Reshaping a minibinder against allophycocyanin

The binder covered a largely helical patch near the start of the allophycocyanin chain, along with a short piece of a later helix. Leucines and other hydrophobic side chains shared this surface with glutamates and arginines.

Target sequence: MLKQLGRLNLDLDDRYATDQELQFLEDYLNSAEKRISAYEKVRNQEESIIEDWESQKRAMQEDLFHMAGRDITEICQRDMTDILRCSAAAMLVGDLDKLRDGLLIWYRTIVTSFGYTQYAKRNYKIIQDVIKLYLSEEETAVMLPALQLDHTIVSS

Starting binder, 69 residues: GRRRWTIERSSASVREALRFLESVERDEDLVIVGAALRRNPDGSRSLIVLLYNPRTSEPKATILDLLRR

The predicted pose of the binder on its target:
């Protein structure tokens, strides 16, 4: 925190930027652009991502969509969609603490209370593999920490 | 494919920079996607704030030069 500057200075040196200043700005913008691009790809392809996630989940074990004889397909789809949206938003702004504290700890309580922990563990691993099909390698690198946090918190 | 950034640069006191940050946190249309305090080669500092509007997909960079270090 910049405290106690003692004097306001509204005049800026109007000069050409140095090569180093331009390089820093370009690198900083490029970092943000990767997060924006990842966010937009996830938002724009959400339906396809969720469909592929369901397909891979069914290919591994069909009973992952049934609990106690009930078809929970729509509940699983809703939950993954909601968490994917929040995870992408948290990645975009770089605030994984808000994702953990504002959503995932509460969701873990629900998962644990209903005995869903083993299903959730698989669900939040599968989505990490699926997302790689939709993002570049660099975009995956910025998105994965949020998805890994999802898995870690929900599985614990 | 690189998207076009709107870049705005001005000078500001620390108090004005903090008020700017508060105003963008309240703005329901904008998210802060990056913020950095950079030390310039001449020893001065700049606050760089990267903003994105998810509804319009418009990114903006605001640079506040904090003079008289």
């Amino acid at each position: 925190m910049l405290k106690q500057l003692g004097r306001l200075n509204l005049d800026l040196d109007d000069r050409y930027a140095t090569d180093q200043e331009l390089q820093f700005l370009e690198d900083y913008l490029n970092s943000a652009e990767k997060r924006i691009s990842a966010y937009e790809k996830v938002r724009n392809q959400e339906e396809s991502i969720i469909e592929d996630w369901e397909s891979q989940k069914r290919a591994m074990q069909e009973d992952l969509f049934h609990m106690a004889g009930r078809d929970i397909t729509e509940i699983c789809q809703r939950d993954m969609t909601d968490i994917l949206r929040c995870s992408a938003a948290a990645m975009l702004v770089g605030d994984l603490d808000k994702l953990r504290d504002g959503l995932l700890i509460w969701y873990r309580t629900i998962v644990t209370s209903f005995g869903y922990t083993q299903y959730a563990k698989r669900n939040y691993k599968i989505i990490q593999d699926v997302i790689k099909l939709y993002l570049s390698e660099e975009e995956t690198a910025v998105m994965l920490p949020a998805l890994q946090l999802d898995h870690t918190i929900v599985s614990s | 494919g690189r998207r076009r950034w709107t870049i705005e640069r001005s000078s500001a006191s620390v108090r004005e920079a903090l008020r700017f940050l508060e105003s963008v946190e309240r703005d329901e249309d904008l998210v802060i996607v990056g913020a950095a305090l950079r030390r310039n080669p001449d020893g001065s500092r700049s606050l760089i704030v990267l903003l994105y509007n998810p509804r319009t997909s418009e990114p903006k960079a605001t640079i506040l030069d904090l003079l008289r270090r």

All structures and outcomes here were computed, and none was confirmed by experiment. Each design was made from the best one so far, called the reference, and its edits were carried forward only if it became the new reference.

1. Isoleucine 7 to threonine and isoleucine 32 to glutamine, set against the starting binder, gave the variant the advantage in predicted binding. Position 7, in the first strand, had no lasting contact either way. In the second strand, Ile32 had grazed target Val93, whereas Gln32 made a backbone hydrogen bond with target Tyr28. The pose shifted, and binder Val31 gained contact with target Leu92. The new seating may have helped, but neither edit could be credited alone. This became the reference.

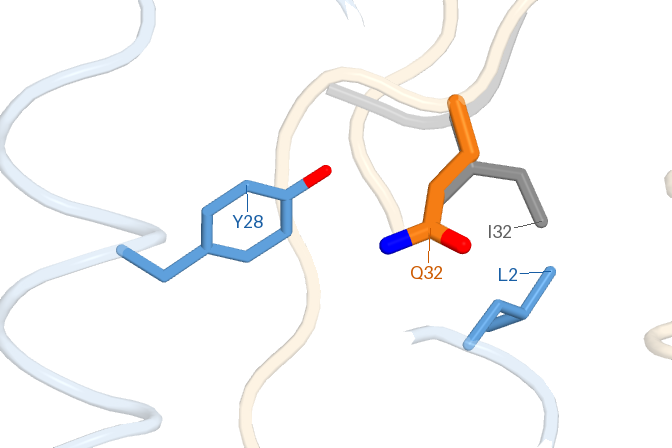
Isoleucine 32 to glutamine near target Leu2 and Tyr28, with the old binder laid onto the new pose, the old side chain gray, the new one orange and target residues blue. Throughout, dashed lines are the polar contacts of just the one model drawn; the description keeps to bonds found in a majority of the models.

2. Leucine 18 to valine and glutamine 32 to tyrosine yielded a much looser predicted binder. In the reference, Leu18 in the binder's helix rested on target Leu10, and Gln32 bonded with target Tyr28. The variant could not be placed reliably. A shorter valine may have lost its reach, or the tyrosine ring may have crowded the interface.

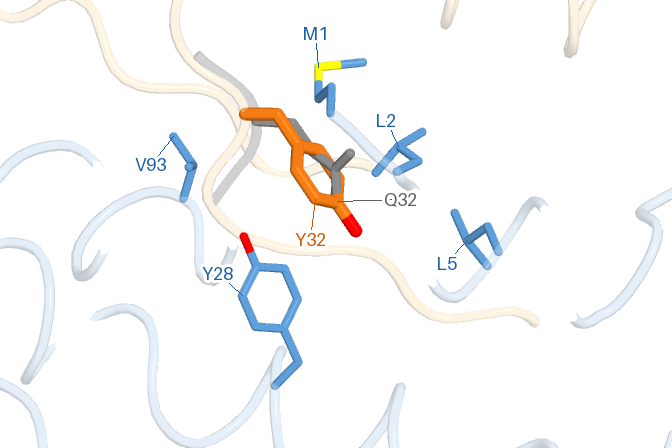
Glutamine 32 to tyrosine, with target Met1, Leu2, Leu5, Tyr28 and Val93.

3. The binder was changed by threonine 62 to valine, and what followed was impaired binding in the prediction. Thr62, in the fourth strand, had no regular partner on the target, and the variant's placement was uncertain. The contacts did not explain the loss.

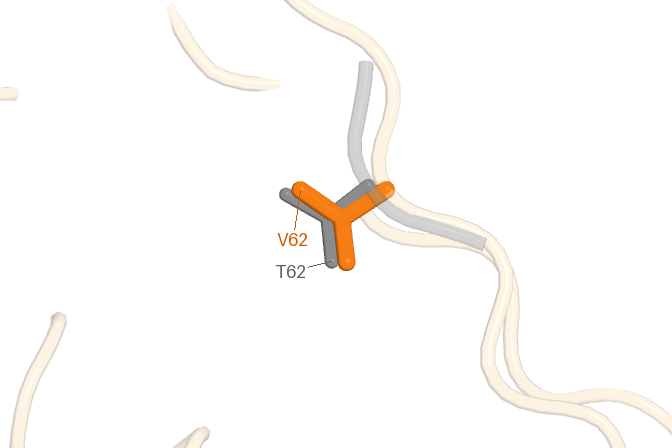
Threonine 62 to valine, with no target residue close enough to draw.

4. Arginine 3 to leucine probably improved binding, according to the prediction. Arg3, in the binder's opening loop, had leaned on target Ile36 and formed a salt bridge with target Glu40. Leu3 gave up that bridge but lay against both Ile36 and Glu33. Exposed salt bridges often contribute little because water competes for the charges, so a compact hydrophobic side chain may have been worth more. This became the reference.

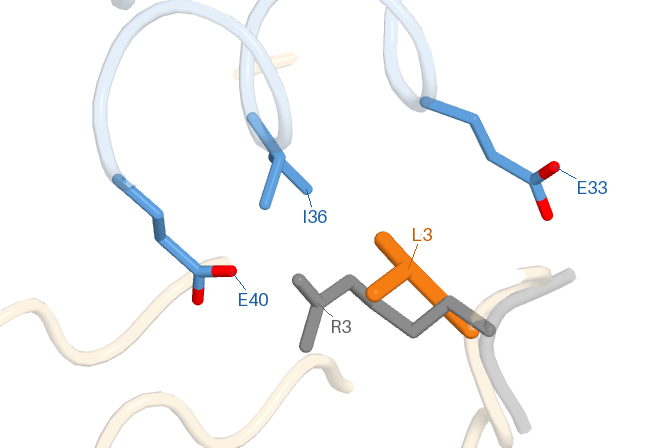
Arginine 3 to leucine, with target Glu33, Ile36 and Glu40.

5. Threonine 62 to valine, now compared with the Leu3 reference, left the reference far ahead in predicted binding. Again no dependable pose emerged, and there was no steady target contact to lose. Valine resembles threonine in shape but lacks its hydroxyl, which may have mattered within the binder itself.

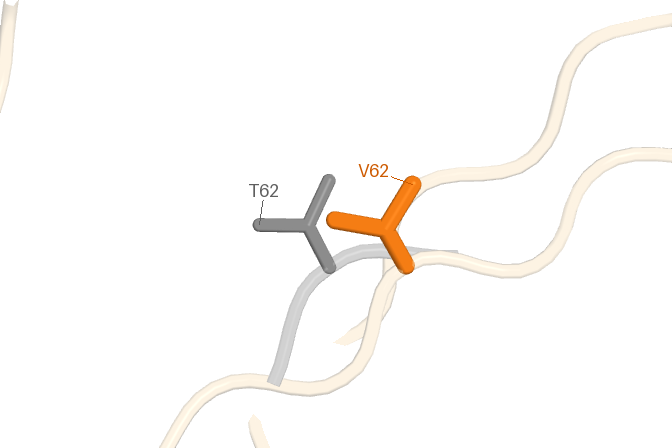
Threonine 62 to valine, with no target residue within drawing range.

6. Serine 10 to alanine and serine 57 to glycine produced a binder expected to hold far more loosely. Ser10, in the first strand, had no stable target contact, but Ser57 in the fourth had hydrogen bonded to target Arg43. The variant's position was unresolved. Glycine removes the hydroxyl and loosens the backbone, making it a plausible cause, though this pair could not establish that.

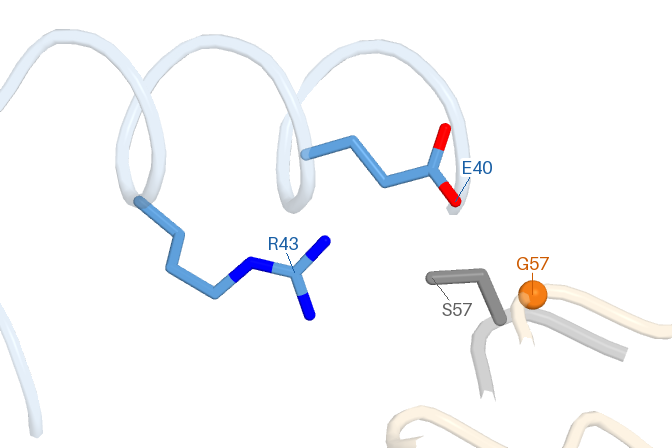
Serine 57 to glycine, with target Glu40 and Arg43.

7. The next edit was arginine 4 to proline, and a large impairment of modelled binding followed. Arg4, in the opening loop, had not engaged the target consistently, and the variant found no convincing pose. Proline restricts the backbone, but the contacts offered no explanation.

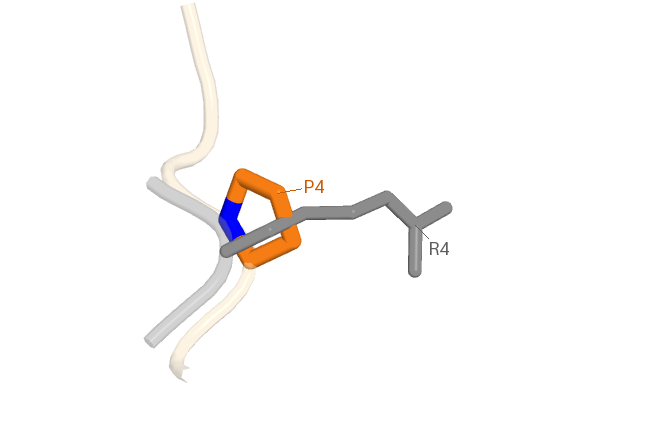
Arginine 4 to proline, with no target residue near enough to show.

8. Leucine 3 to asparagine and glycine 34 to tyrosine probably weakened binding greatly, the prediction indicated. Leu3 had covered target Glu33 and Ile36, while Gly34 in the second strand only brushed target Tyr28 and Leu29. No trustworthy complex emerged. Asparagine may have been too polar for Ile36, or tyrosine too large for the space over the glycine.

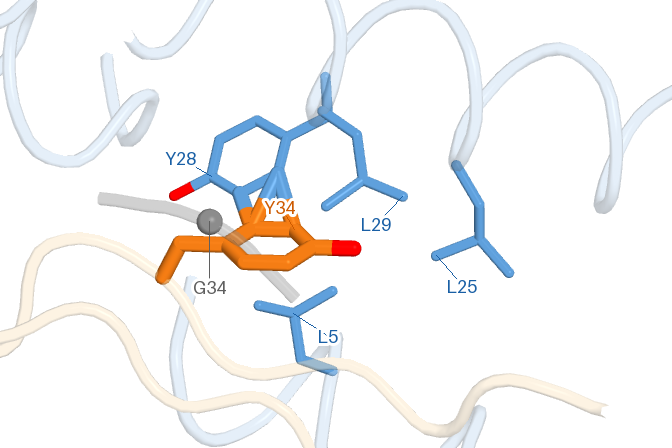
Glycine 34 to tyrosine, with target Leu5, Leu25, Tyr28 and Leu29.

9. Leucine 21 to tyrosine and valine 33 to leucine, weighed against the reference, left the reference with a wide lead in predicted binding. Leu21 in the helix had lightly touched target Leu2 and Leu10. Val33 in the second strand had nestled against target Ala32 and Leu92, with a backbone hydrogen bond to target Arg35. The variant had no reliable placement. Both edits added bulk, and either could have spoiled the fit.

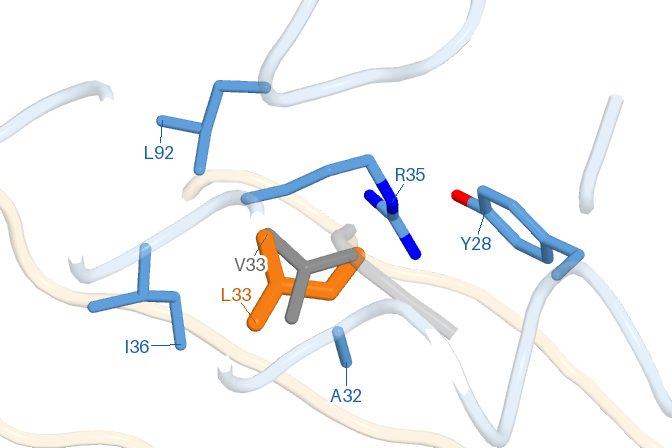
Valine 33 to leucine, laid onto the earlier design's pose, with target Tyr28, Ala32, Arg35, Ile36 and Leu92.

10. Glycine 34 to leucine and alanine 35 to isoleucine gave a far looser binder in the model. Both second-strand residues had skimmed target Tyr28 and Leu29, with Ala35 also near target Leu5 and Leu25. The variant's pose was uncertain. Light contact need not mean an empty pocket, and these small residues may have let the strand lie close to the target.

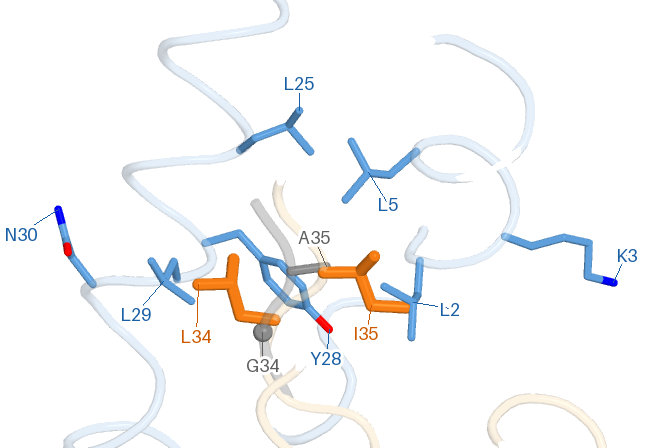
Glycine 34 to leucine and alanine 35 to isoleucine, laid onto the earlier design's pose, with target residues including Leu5, Leu25, Tyr28 and Leu29.

11. The binder received proline 54 to leucine, and the computed result was weaker binding. Pro54, in the loop after the third strand, had rested on target Tyr39 and made a backbone hydrogen bond to target Arg43. Leu54 kept the Tyr39 contact but lost the bond, and binder Val33 parted from target Ala32. Proline's ring may have held the backbone in position for Arg43.

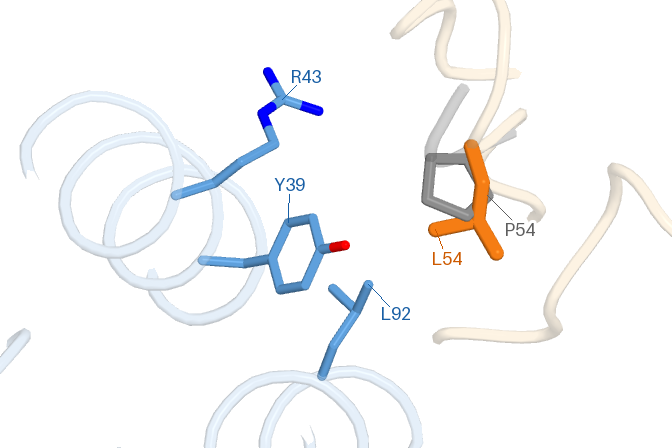
Proline 54 to leucine, with target Tyr39, Arg43 and Leu92.

12. Glutamine 32 to glutamate probably strengthened binding, going by the model. Gln32 had touched target Leu2 and made a backbone hydrogen bond with target Tyr28. Glu32 kept both and also settled against Tyr28. That closer fit may explain the gain. The negative charge might also have suited nearby target Lys3, although no salt bridge appeared. This became the reference.

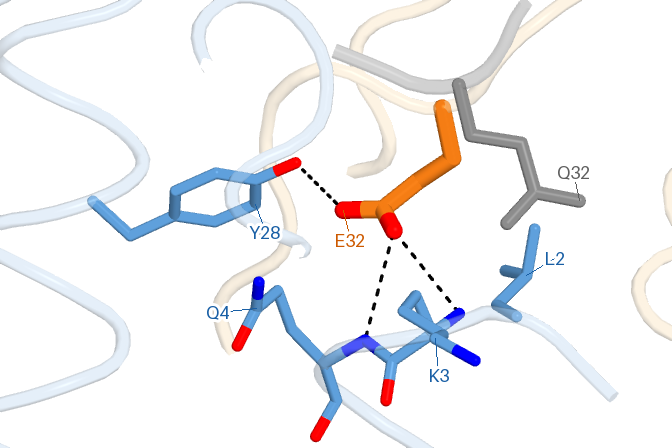
Glutamine 32 to glutamate, with target Leu2, Lys3, Gln4 and Tyr28.

13. Serine 10 to alanine versus the reference was roughly a tie in predicted binding. Neither residue held a contact with the target, and binder Leu21 lost touch with target Leu2 at no evident cost. The reference stayed. This result pointed toward Gly57 as the trouble in design 6, although the background had since changed.

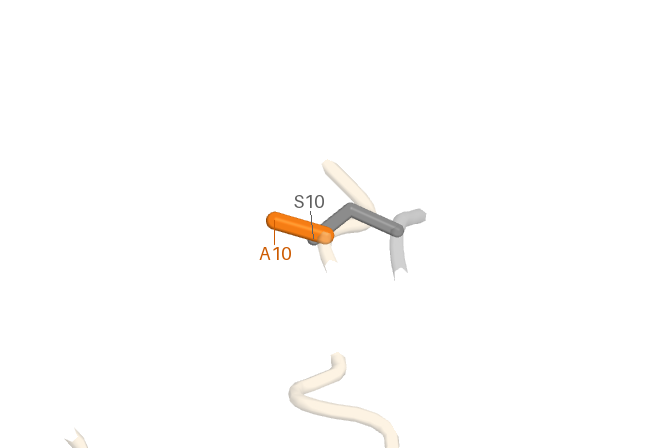
Serine 10 to alanine, with no target residue close enough to draw.

14. Proline 54 to leucine, applied to the Glu32 reference, yielded a much looser predicted binder. Leucine again kept the contact with target Tyr39 and lost the backbone bond to target Arg43. This time binder Arg38 also lost its salt bridge with target Glu26. The repeated loss supported the idea that proline shaped this loop for the target.

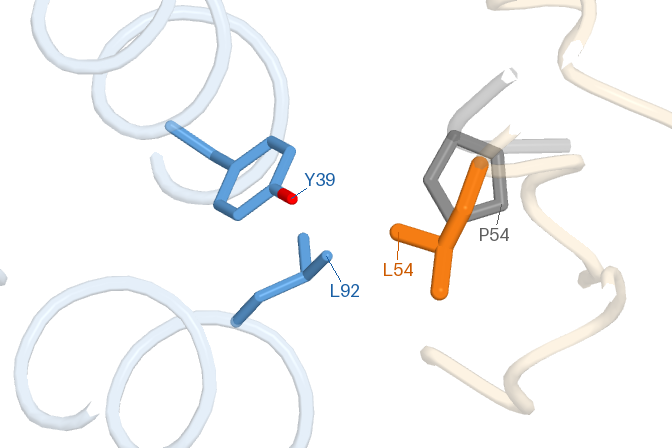
Proline 54 to leucine, with target Tyr39 and Leu92.

15. The binder was changed by arginine 4 to proline and serine 10 to alanine, and enhanced predicted binding followed. Neither position contacted the target steadily before or after, and binder Glu32 lost its backbone bond with target Tyr28, so the contacts did not explain the gain. Alanine alone had been neutral, while proline alone had fared very poorly on an earlier reference. Proline's effect therefore seemed to depend on the rest of the sequence. The pair became the reference.

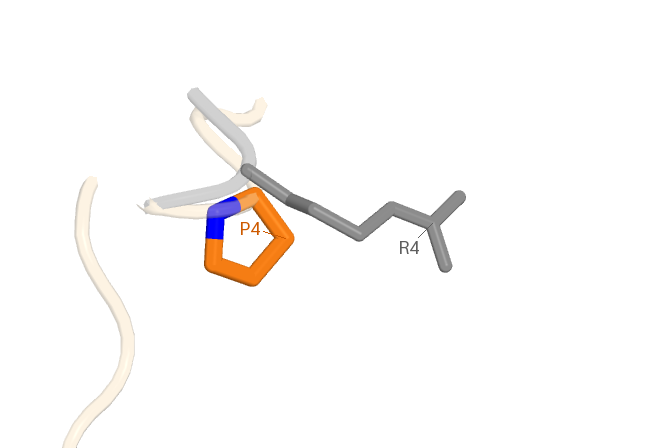
Arginine 4 to proline, with no target residue within drawing range.

16. Leucine 3 to tyrosine probably impaired binding, as modelled. Tyr3 lay against target Glu33 and Ile36 just as leucine had, and binder Arg45 gained a contact with target Tyr16. The contacts gave no clear reason for the decline, though a broad ring may have fitted less comfortably than leucine.

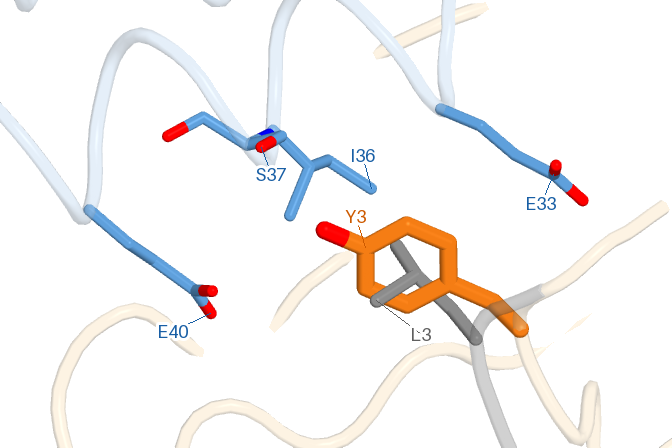
Leucine 3 to tyrosine, with target Glu33, Ile36, Ser37 and Glu40.

17. Valine 24 to alanine and valine 33 to leucine, compared with the reference, left the reference far ahead in expected binding. Val24 in the helix had no persistent target contact, while Val33 met target Leu92 and made its backbone bond to target Arg35. The variant could not be placed with confidence. Leu33 was shared with design 9, which cast suspicion on it, but it was never tested alone.

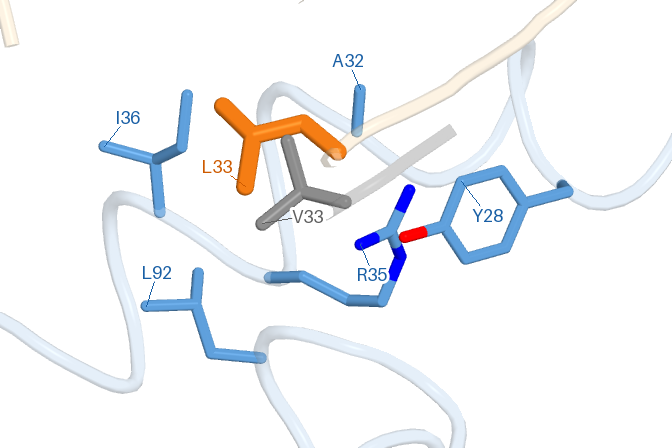
Valine 33 to leucine, with target Tyr28, Ala32, Arg35, Ile36 and Leu92.

Design 15 was the best overall, with a confidently modelled interface and far better predicted binding than the start. It carried Leu3, Pro4, Thr7, Ala10 and Glu32.

Final binder: GRLPWTTERASASVREALRFLESVERDEDLVEVGAALRRNPDGSRSLIVLLYNPRTSEPKATILDLLRR

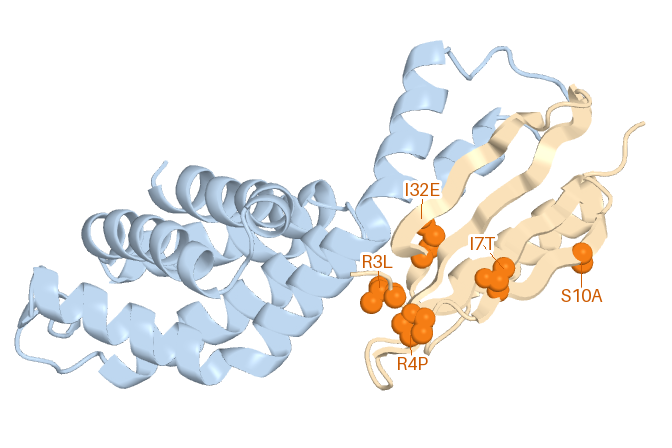
The final complex, with the target pale blue, the binder pale orange and side chains that differ from the start as orange spheres.

The predictions favored hydrophobic cover for the target's hydrophobic surface. Binder Leu3, Trp5 and Tyr52 gathered on target Ile36, while binder Ala36, Ile48 and Leu50 covered target Leu29. Binder Val31 and Val33 met target Val93 and Leu92, and binder Leu18 and Leu37 met target Leu10. Polar links accompanied this packing, from binder Trp5, Arg38, Val33 and Tyr52 to target Glu33, Glu26, Arg35 and Glu40 respectively, and from binder Pro54 and Ser57 to target Arg43. Many of these positions were never varied.

Among the binder positions tested singly, the predictions favored leucine over arginine or tyrosine at 3, glutamate over glutamine at 32, proline over leucine at 54 and threonine over valine at 62. Less certainly, because the edits came in pairs, they favored keeping valine at 33 and serine at 57, and avoiding bulky side chains at 34 and 35, where the second strand ran close to the target.